# Side-chain substitutions in a minibinder for a streptococcal XRE family regulator

The target is an XRE family transcriptional regulator from Streptococcus, or possibly one domain of it. The site spans several helices and a short loop, and is largely polar, with several basic side chains.

Target sequence: MTKTAPNRIKALRKEAGLTQQALADHLGLNRQAISSWERGVNSLRVDHAEKVGQFFRVSAGYVLGLTMDKTDHGLRKR

Starting design, an 86-residue minibinder: MKDIEDMSIRELIRAFDDAEAEYFDALDEIAAGDSPALRERAERLYERMARLAAALAADPRFSRENPFVYPVVRRFLAEYERRKRQ

The two are predicted to dock like this:
Amino acid sequence: MTKTAPNRIKALRKEAGLTQQALADHLGLNRQAISSWERGVNSLRVDHAEKVGQFFRVSAGYVLGLTMDKTDHGLRKR
Amino acid sequence: MKDIEDMSIRELIRAFDDAEAEYFDALDEIAAGDSPALRERAERLYERMARLAAALAADPRFSRENPFVYPVVRRFLAEYERRKRQ
């Protein structure tokens, strides 16, 4: 992926009030991985999109920017 | 420079996150081509991070309301103090 990759990680993270380091800590990743995805330097793979989605309770497709539908309902449902 | 004492917790977290990103960008630039100006910028950013972290740590609502960010800030402050002793 180039710098034009349209994932939602930065938006989700900032909406939750998290630093890059705080998100990285909870995903078991380093900060540079988060930074690279947000800047579009490295492509976001489906497995990492699933981890991000699980943390923010949205679908991996939403994280990847492939849908506007959060689908998972984990943020708002029992 | 923005007055830290006037900033909300959310503003402080955002400013700390921004300063950290700029700090690491400066370190990357230094690795590519060191200069006194880049080193001075990195130092200013690191000191700004310290002031922001101290302001966050001083507010008891920060730890209560931000359990994911609080450990990051405490770890930074511990490292900041360690570096000053060297």

Residues below belong to the binder unless labelled as the target's. Initially, helix 1 faces target Arg13, Lys14, Thr19, Gln20 and Arg31, while a loop and helix 3 meet target Leu18, Gln21, Ala22, Asp25, His26 and Phe55. Each mutant is built from, and compared with, the best design so far, called the working design. All structures and changes in binding are computed, not measured.

## 1. Positions 14 and 68

The first mutant has serine in place of Arg14, which grazes target Lys14 from helix 1, and tyrosine in place of Phe68, a loop residue resting against target Leu18, His26 and Phe55. The pair is predicted to bind far better and becomes the working design.

Ser14 hydrogen-bonds to target Lys14, Tyr68 keeps the same neighbors, and Arg10 now lies against target Gly17. Removing a positive charge beside a lysine may help, although neither substitution is tested alone.

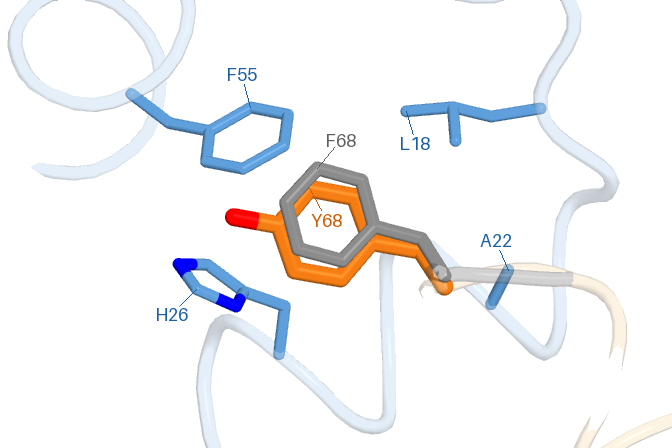
Tyrosine (orange) in place of Phe68 (gray), with target Leu18, Ala22, His26 and Phe55 (blue). The close-ups each come from a single predicted structure, whose polar contacts are dashed; the text goes by what most predictions agree on, which may be fewer bonds.

## 2. Positions 18 and 75

Glutamate in place of Asp18 lengthens a helix 1 side chain paired with target Lys14. Tyrosine in place of Arg75 alters the helix 3 residue that forms a salt bridge with target Asp25. The predicted effect is strongly negative.

No reliable placement of the binder emerges. Glutamate preserves its charge whereas tyrosine does not, so the lost arginine is the more obvious suspect.

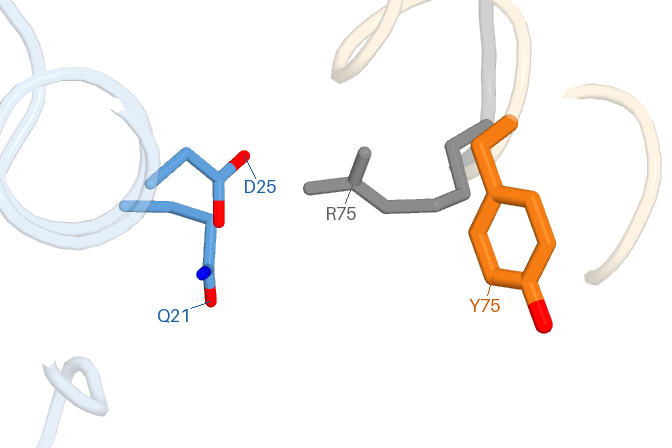
Tyrosine in place of Arg75, overlaid on the earlier pose, with target Gln21 and Asp25.

## 3. Positions 17 and 20

This mutant carries serine in place of Asp17 and lysine in place of Glu20, both in helix 1. Asp17 forms salt bridges with target Arg13 and Lys14, touches target Thr19 and hydrogen-bonds to the backbone of target Gln20. Glu20 only brushes target Gln21 and Arg31. The change is computed to be highly unfavorable.

The binding mode becomes uncertain. Removing two negative charges and adding a positive one probably suits this basic surface poorly.

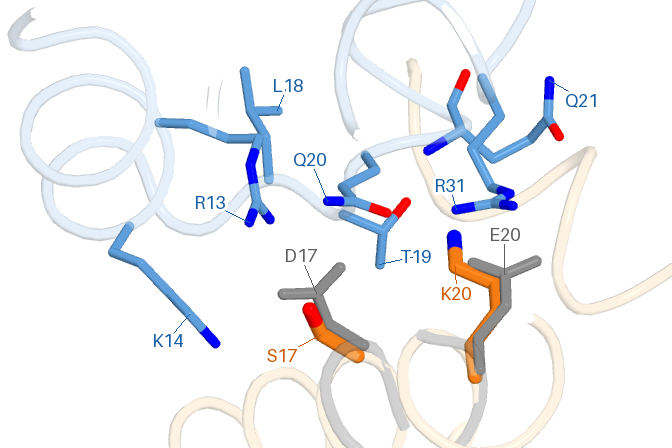
Serine in place of Asp17 and lysine in place of Glu20, overlaid on the earlier pose, near target Arg13, Lys14, Gln20 and Arg31.

## 4. Positions 20 and 25

Histidine is introduced in place of Glu20, at the fringe of target Gln21 and Arg31, and glutamine in place of Asp25, a helix 1 residue just reaching target Arg39. Together they are expected to reduce affinity sharply.

The model cannot settle on a complex. Such faint contacts do not explain the size of the loss, though weaker long-range attraction to the target's arginines may contribute.

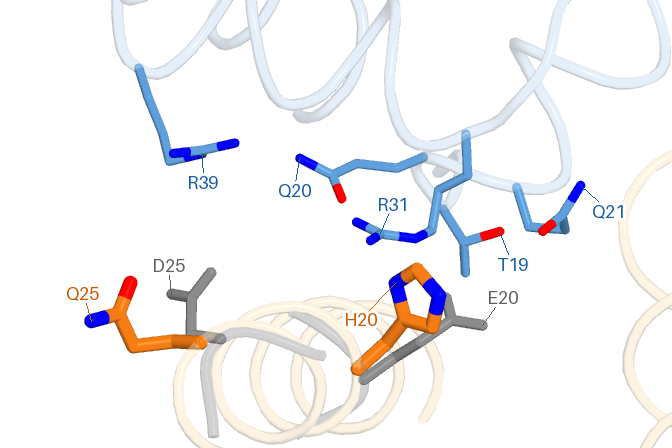
Histidine in place of Glu20 and glutamine in place of Asp25, overlaid on the earlier pose, near target Gln21, Arg31 and Arg39.

## 5. Positions 10, 14 and 20

Helix 1 receives tyrosine in place of Arg10, methionine in place of Ser14 and aspartate in place of Glu20. Arg10 touches target Gly17 and hydrogen-bonds to the backbone of target Glu15, Ser14 bonds to target Lys14, and Glu20 remains peripheral. The mutant is predicted to bind better, and all three substitutions are kept.

Tyr10 hydrogen-bonds to the backbone of target Lys14 and contacts target Gly17. Met14 lies across both residues, while Asp20 skims target Arg31. Glycine leaves the backbone exposed, and covering it with larger uncharged side chains may outweigh the salt bridges that Asp17 and Asp18 lose with target Lys14.

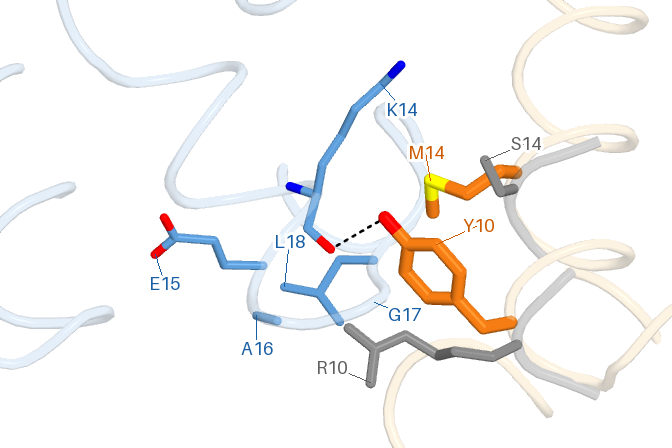
Tyrosine in place of Arg10 and methionine in place of Ser14, beside target Lys14, Glu15 and Gly17.

## 6. Positions 17, 24 and 66

Asparagine in place of Asp17 neutralizes the partner of target Arg13. It comes with histidine in place of Phe24, which grazes target Arg31 from helix 1, and glutamate in place of Asn66, a loop residue at the edge of target Gly17. The combination is predicted to diminish binding greatly.

No dependable structure results. Asparagine matches aspartate in size but cannot form a salt bridge, which is one plausible cause.

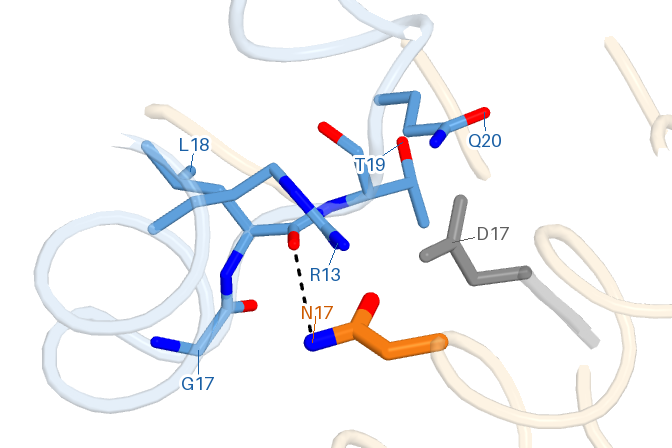
Asparagine in place of Asp17, with target Arg13, Thr19 and Gln20.

## 7. Positions 3, 25 and 33

The substitutions are proline in place of Asp3, leucine in place of Asp25 and arginine in place of Gly33. Positions 3 and 33 lie in loops, and none of the three residues holds a steady target contact in the working design. Predicted binding is essentially unchanged, and the mutant is not adopted.

Pro3 and Arg33 make no lasting contact either. Leu25 leans on target Arg39, apparently with little net benefit.

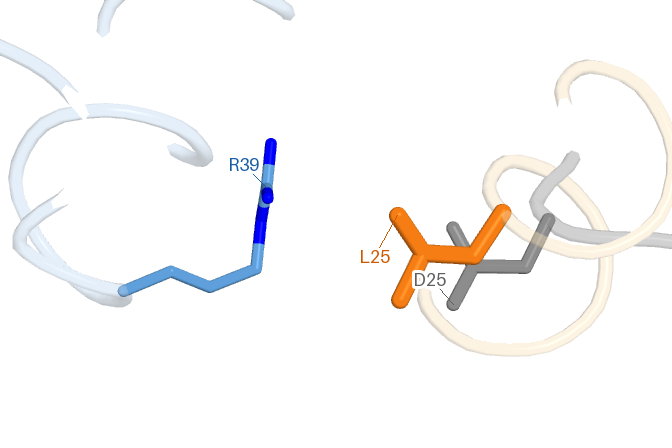
Leucine in place of Asp25, beside target Arg39.

## 8. Positions 21, 24 and 66

Glutamate goes in place of Ala21, a helix 1 residue that scarcely reaches target Gln20 and Arg31. Histidine in place of Phe24 and tyrosine in place of Asn66 alter marginal contacts with target Arg31 and Gly17, respectively. This set is expected to enhance affinity and is carried forward.

Glu21 hydrogen-bonds to target Gln20 and Ser35 and lies against target Arg39 in a salt bridge, at the price of approaching the like charge of target Glu38. His24 settles against target Arg31 and Tyr66 against target Gly17. Asp25 also pairs with target Arg39 in the new working design. The polar network is a likely source of the gain, but it is not isolated from the two ring contacts.

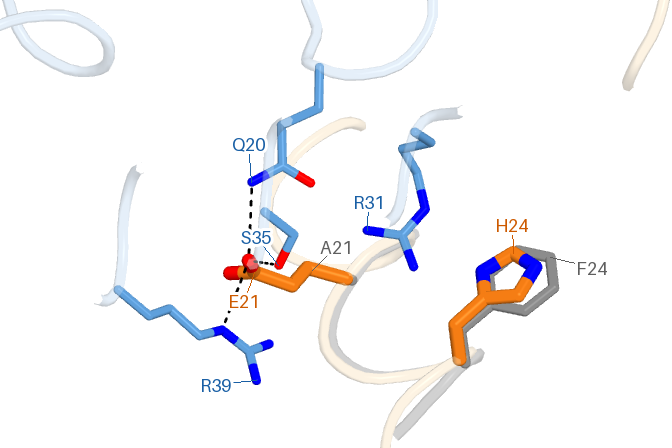
Glutamate in place of Ala21 and histidine in place of Phe24, with target Gln20, Arg31, Ser35 and Arg39.

## 9. Positions 10, 66 and 68

This mutant has glutamate in place of Tyr10, leucine in place of Tyr66 and glutamate in place of Tyr68. The first two rings flank target Gly17, with Tyr10 also engaging target Lys14, and the third meets target Leu18, His26 and Phe55. A large negative effect is predicted.

The binder's position can no longer be assigned with confidence. Much aromatic surface is gone, and a carboxylate is probably ill suited to the largely nonpolar patch facing position 68.

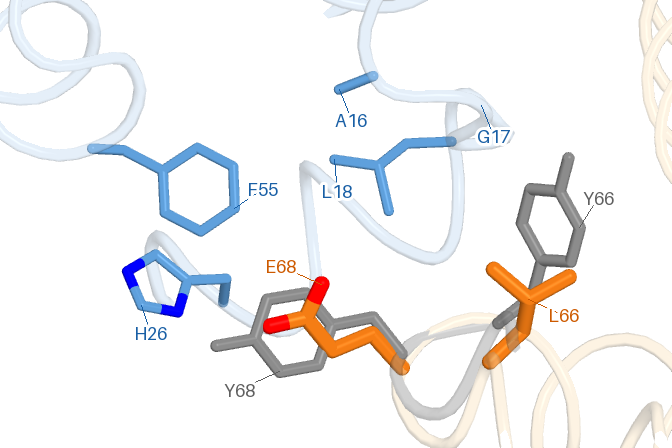
Glutamate in place of Tyr68 and leucine in place of Tyr66, with target Gly17, Leu18, His26 and Phe55.

## 10. Positions 16, 17 and 72

Serine in place of Phe16 shortens a helix 1 residue that brushes target Thr19. Leucine in place of Asp17 changes the partner of target Arg13, Thr19 and Gln20, and arginine in place of Val72 changes a helix 3 contact with target Gln21 and Ala22. The mutant is predicted to bind much worse.

The binder shifts. Ser16 has no steady contact, Leu17 meets target Lys14, Gly17, Leu18 and Thr19, and Arg72 touches target Thr19 and bonds to the backbone of target Gly17. Tyr10 and Met14 leave that glycine, and Tyr10 trades its bond to the target Lys14 backbone for one to target Glu15. New contacts from Asp18 to target Lys14 and Asp20 to target Thr19 seem not to compensate for the original fit.

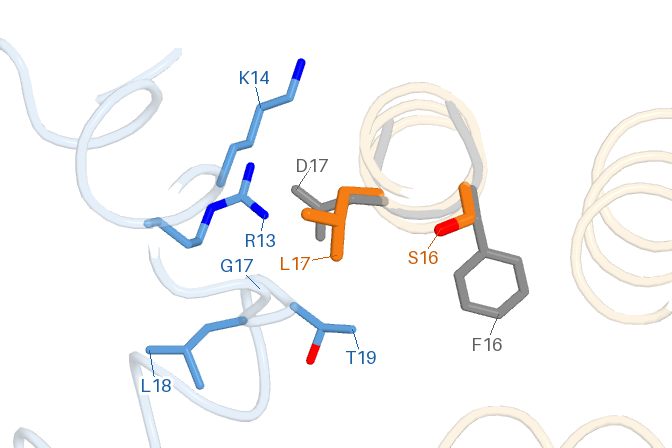
Leucine in place of Asp17 and serine in place of Phe16, with the old binder overlaid on the new pose, near target Arg13, Lys14, Gly17, Leu18 and Thr19.

## 11. Positions 21, 25 and 28

Aspartate in place of Glu21 and alanine in place of Asp25 alter both partners of target Arg39. Arginine in place of Asp28 changes a helix 1 residue just within reach of target Gln32. The substitutions are computed to be unfavorable.

Asp21 keeps the bond to target Ser35 but pairs with target Arg31, giving up target Gln20 and Arg39. Ala25 loses contact, and Arg28 sits near both target arginines. Lost attraction and added repulsion probably combine.

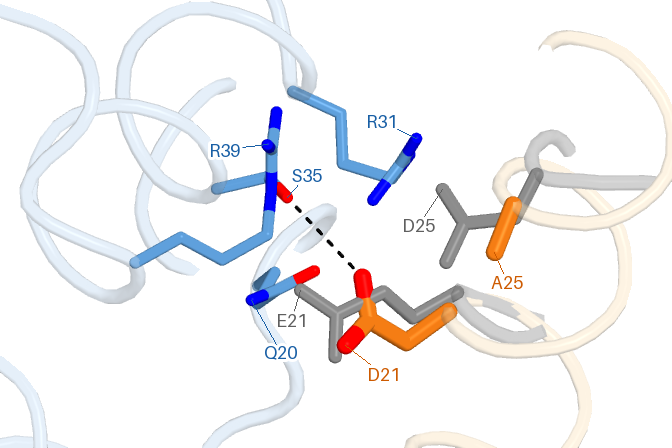
Aspartate in place of Glu21 and alanine in place of Asp25, with target Gln20, Arg31, Ser35 and Arg39.

## 12. Positions 17, 20 and 28

Here the binder has alanine in place of Asp17, glutamate in place of Asp20 and alanine in place of Asp28. Asp17 engages target Arg13, Thr19 and Gln20, while the other two lightly touch target Arg31 and Gln32, respectively. Affinity is expected to be reduced.

Ala17 retains only target Thr19, and Ala28 has no steady partner. Glu20 now rests on target Arg31 and Phe16 on target Thr19, but these contacts appear not to replace a salt bridge and a backbone hydrogen bond.

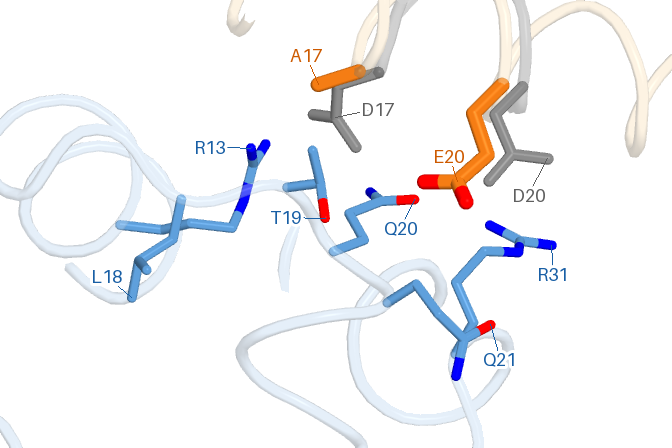
Alanine in place of Asp17 and glutamate in place of Asp20, near target Arg13, Thr19, Gln20 and Arg31.

## 13. Positions 21, 24 and 68

Aspartate in place of Glu21 shortens the side chain linking target Gln20, Ser35 and Arg39. Tyrosine in place of His24 exchanges the ring on target Arg31, and phenylalanine in place of Tyr68 removes a hydroxyl near target Leu18, His26 and Phe55. The predicted effect is negative.

Both rings keep their neighbors, whereas Asp21 again engages target Arg31 and Ser35 only. This suggests that glutamate's extra length matters, though the ring changes may also contribute.

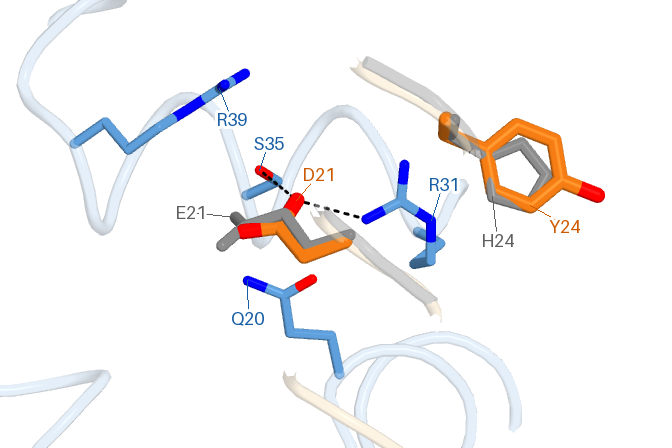
Aspartate in place of Glu21 and tyrosine in place of His24, with target Gln20, Arg31, Ser35 and Arg39.

## 14. Positions 17, 21 and 25

The mutant combines leucine in place of Asp17, tyrosine in place of Glu21 and glutamine in place of Asp25. The first of these acids pairs with target Arg13 and the other two with target Arg39. Binding is predicted to be severely diminished.

The modelled complex is too uncertain to interpret. Losing all the salt bridges of helix 1 at once is a likely explanation.

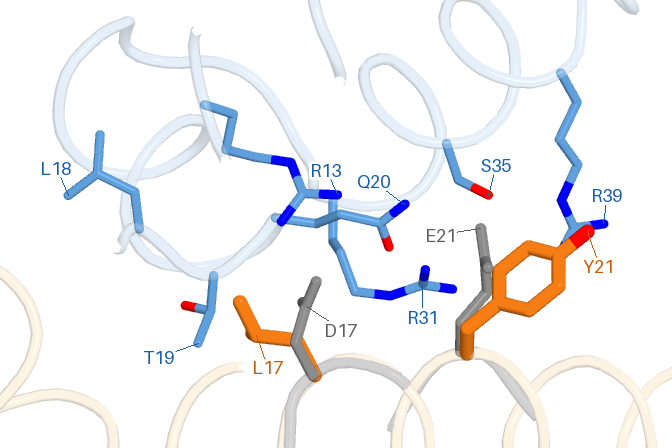
Tyrosine in place of Glu21 and leucine in place of Asp17, overlaid on the earlier pose, near target Arg13, Gln20, Ser35 and Arg39.

## 15. Positions 16, 25 and 75

Leucine in place of Phe16 changes a faint contact with target Thr19. Asparagine in place of Asp25 and alanine in place of Arg75 neutralize the partners of target Arg39 and target Asp25, respectively. This mutant is predicted to bind worse.

None of the new residues holds a steady contact, and Glu21 loses its bond to target Ser35 and its close packing with target Arg39. The two missing salt bridges may have helped hold the binder in position.

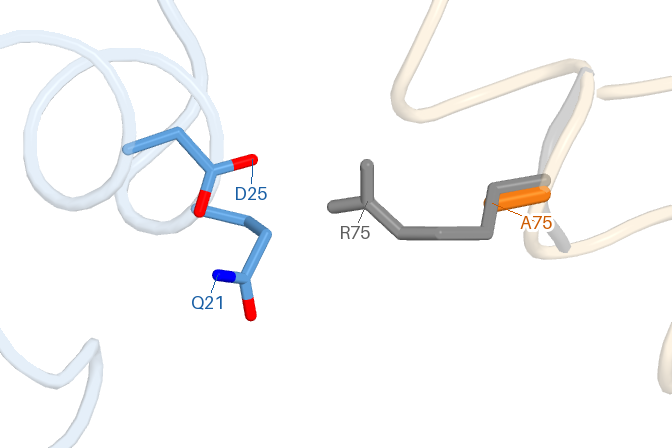
Alanine in place of Arg75, with target Gln21 and Asp25.

## 16. Positions 21 and 66

Lysine in place of Glu21 reverses the charge facing target Gln20, Ser35 and Arg39, and glutamate in place of Tyr66 removes a ring from target Gly17. The pair is computed to be unfavorable.

Lys21 touches target Gln20 but approaches the positive target Lys10 and Arg13, while Glu66 hardly reaches the glycine. Repulsion and reduced packing could each account for the decline.

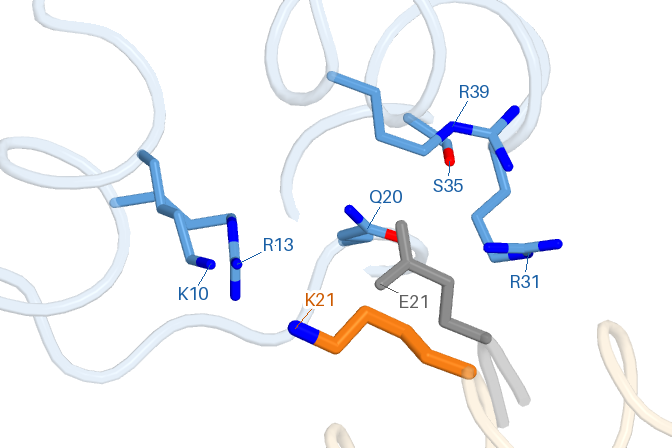
Lysine in place of Glu21, with target Lys10, Arg13, Gln20 and Arg39.

## 17. Positions 20, 66 and 69

Alanine is set in place of Asp20, which skims target Arg31, and methionine in place of Tyr66, which covers target Gly17. Isoleucine in place of Val69 enlarges a helix 3 contact with target Leu18. A large reduction in affinity is expected.

No trustworthy arrangement is found, and the contacts leave the cause unclear. Crowding at target Leu18, the missing ring and the lost negative charge are all candidates.

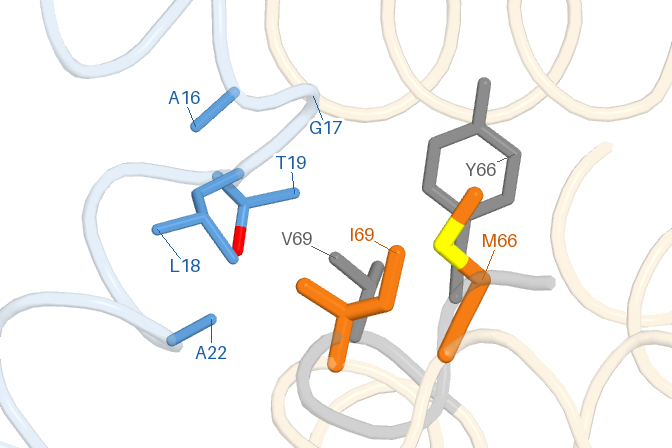
Isoleucine in place of Val69 and methionine in place of Tyr66, overlaid on the earlier pose, near target Gly17, Leu18 and Ala22.

## 18. Positions 10, 28 and 75

This mutant has leucine in place of Tyr10, serine in place of Asp28 and alanine in place of Arg75. Tyr10 covers target Lys14 and Gly17 and bonds to the lysine's backbone, Asp28 grazes target Gln32, and Arg75 pairs with target Asp25. The result is computed to be very unfavorable.

Leu10 only brushes the tyrosine's former partners, and Ser28 and Ala75 make no steady contact. Weakening two separate anchors probably explains the large drop.

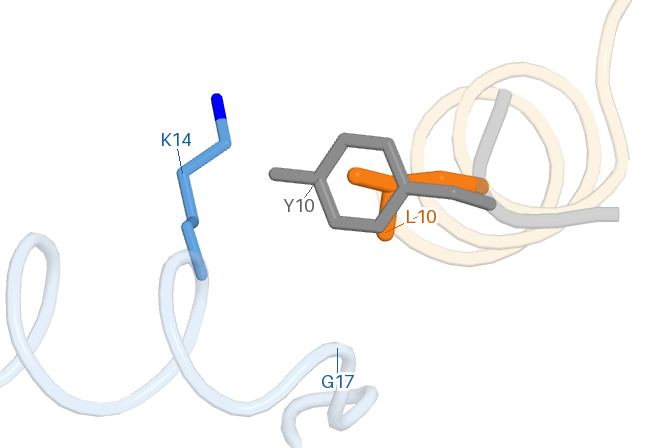
Leucine in place of Tyr10, with target Lys14 and Gly17.

## The resulting design

The best design overall is mutant 8, which also carries substitutions from mutants 1 and 5. It differs from the start at Tyr10, Met14, Asp20, Glu21, His24, Tyr66 and Tyr68. It is predicted to bind far better than the starting design, and its interface is modelled with confidence.

Final sequence: MKDIEDMSIYELIMAFDDADEEYHDALDEIAAGDSPALRERAERLYERMARLAAALAADPRFSREYPYVYPVVRRFLAEYERRKRQ

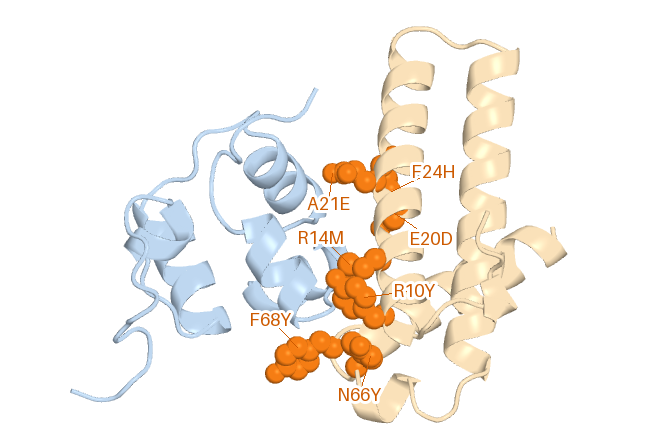
The final complex, with the target in pale blue, the binder in pale orange and side chains that differ from the start as orange spheres.

## What the predictions favor

Because substitutions were made in groups, preferences at single positions are inferences. Along helix 1, the predictions favor acids facing the target's arginines: aspartate at 17 for target Arg13 and the Gln20 backbone, glutamate at 21 to span target Gln20, Ser35 and Arg39, and, less certainly, aspartate at 25. Histidine at 24 fits against target Arg31. On helix 3 the charges are reversed, with arginine at 75 pairing with target Asp25.

Around target Lys14 and Gly17, the predictions favor large uncharged side chains, namely tyrosine at 10 and 66 and methionine at 14. An aromatic ring at 68, tyrosine in the best design, meets target Leu18, His26 and Phe55, while compact valines at 69 and 72 fit against target Leu18, Gln21 and Ala22.

Predicted binding falls in every mutant that replaces Asp17, Glu21 or Arg75, removes the negative charge at 20, or exchanges an interface tyrosine for a nonaromatic residue. Positive charges at 20, 21 and 28, and larger side chains at 69 and 72, also appear best avoided.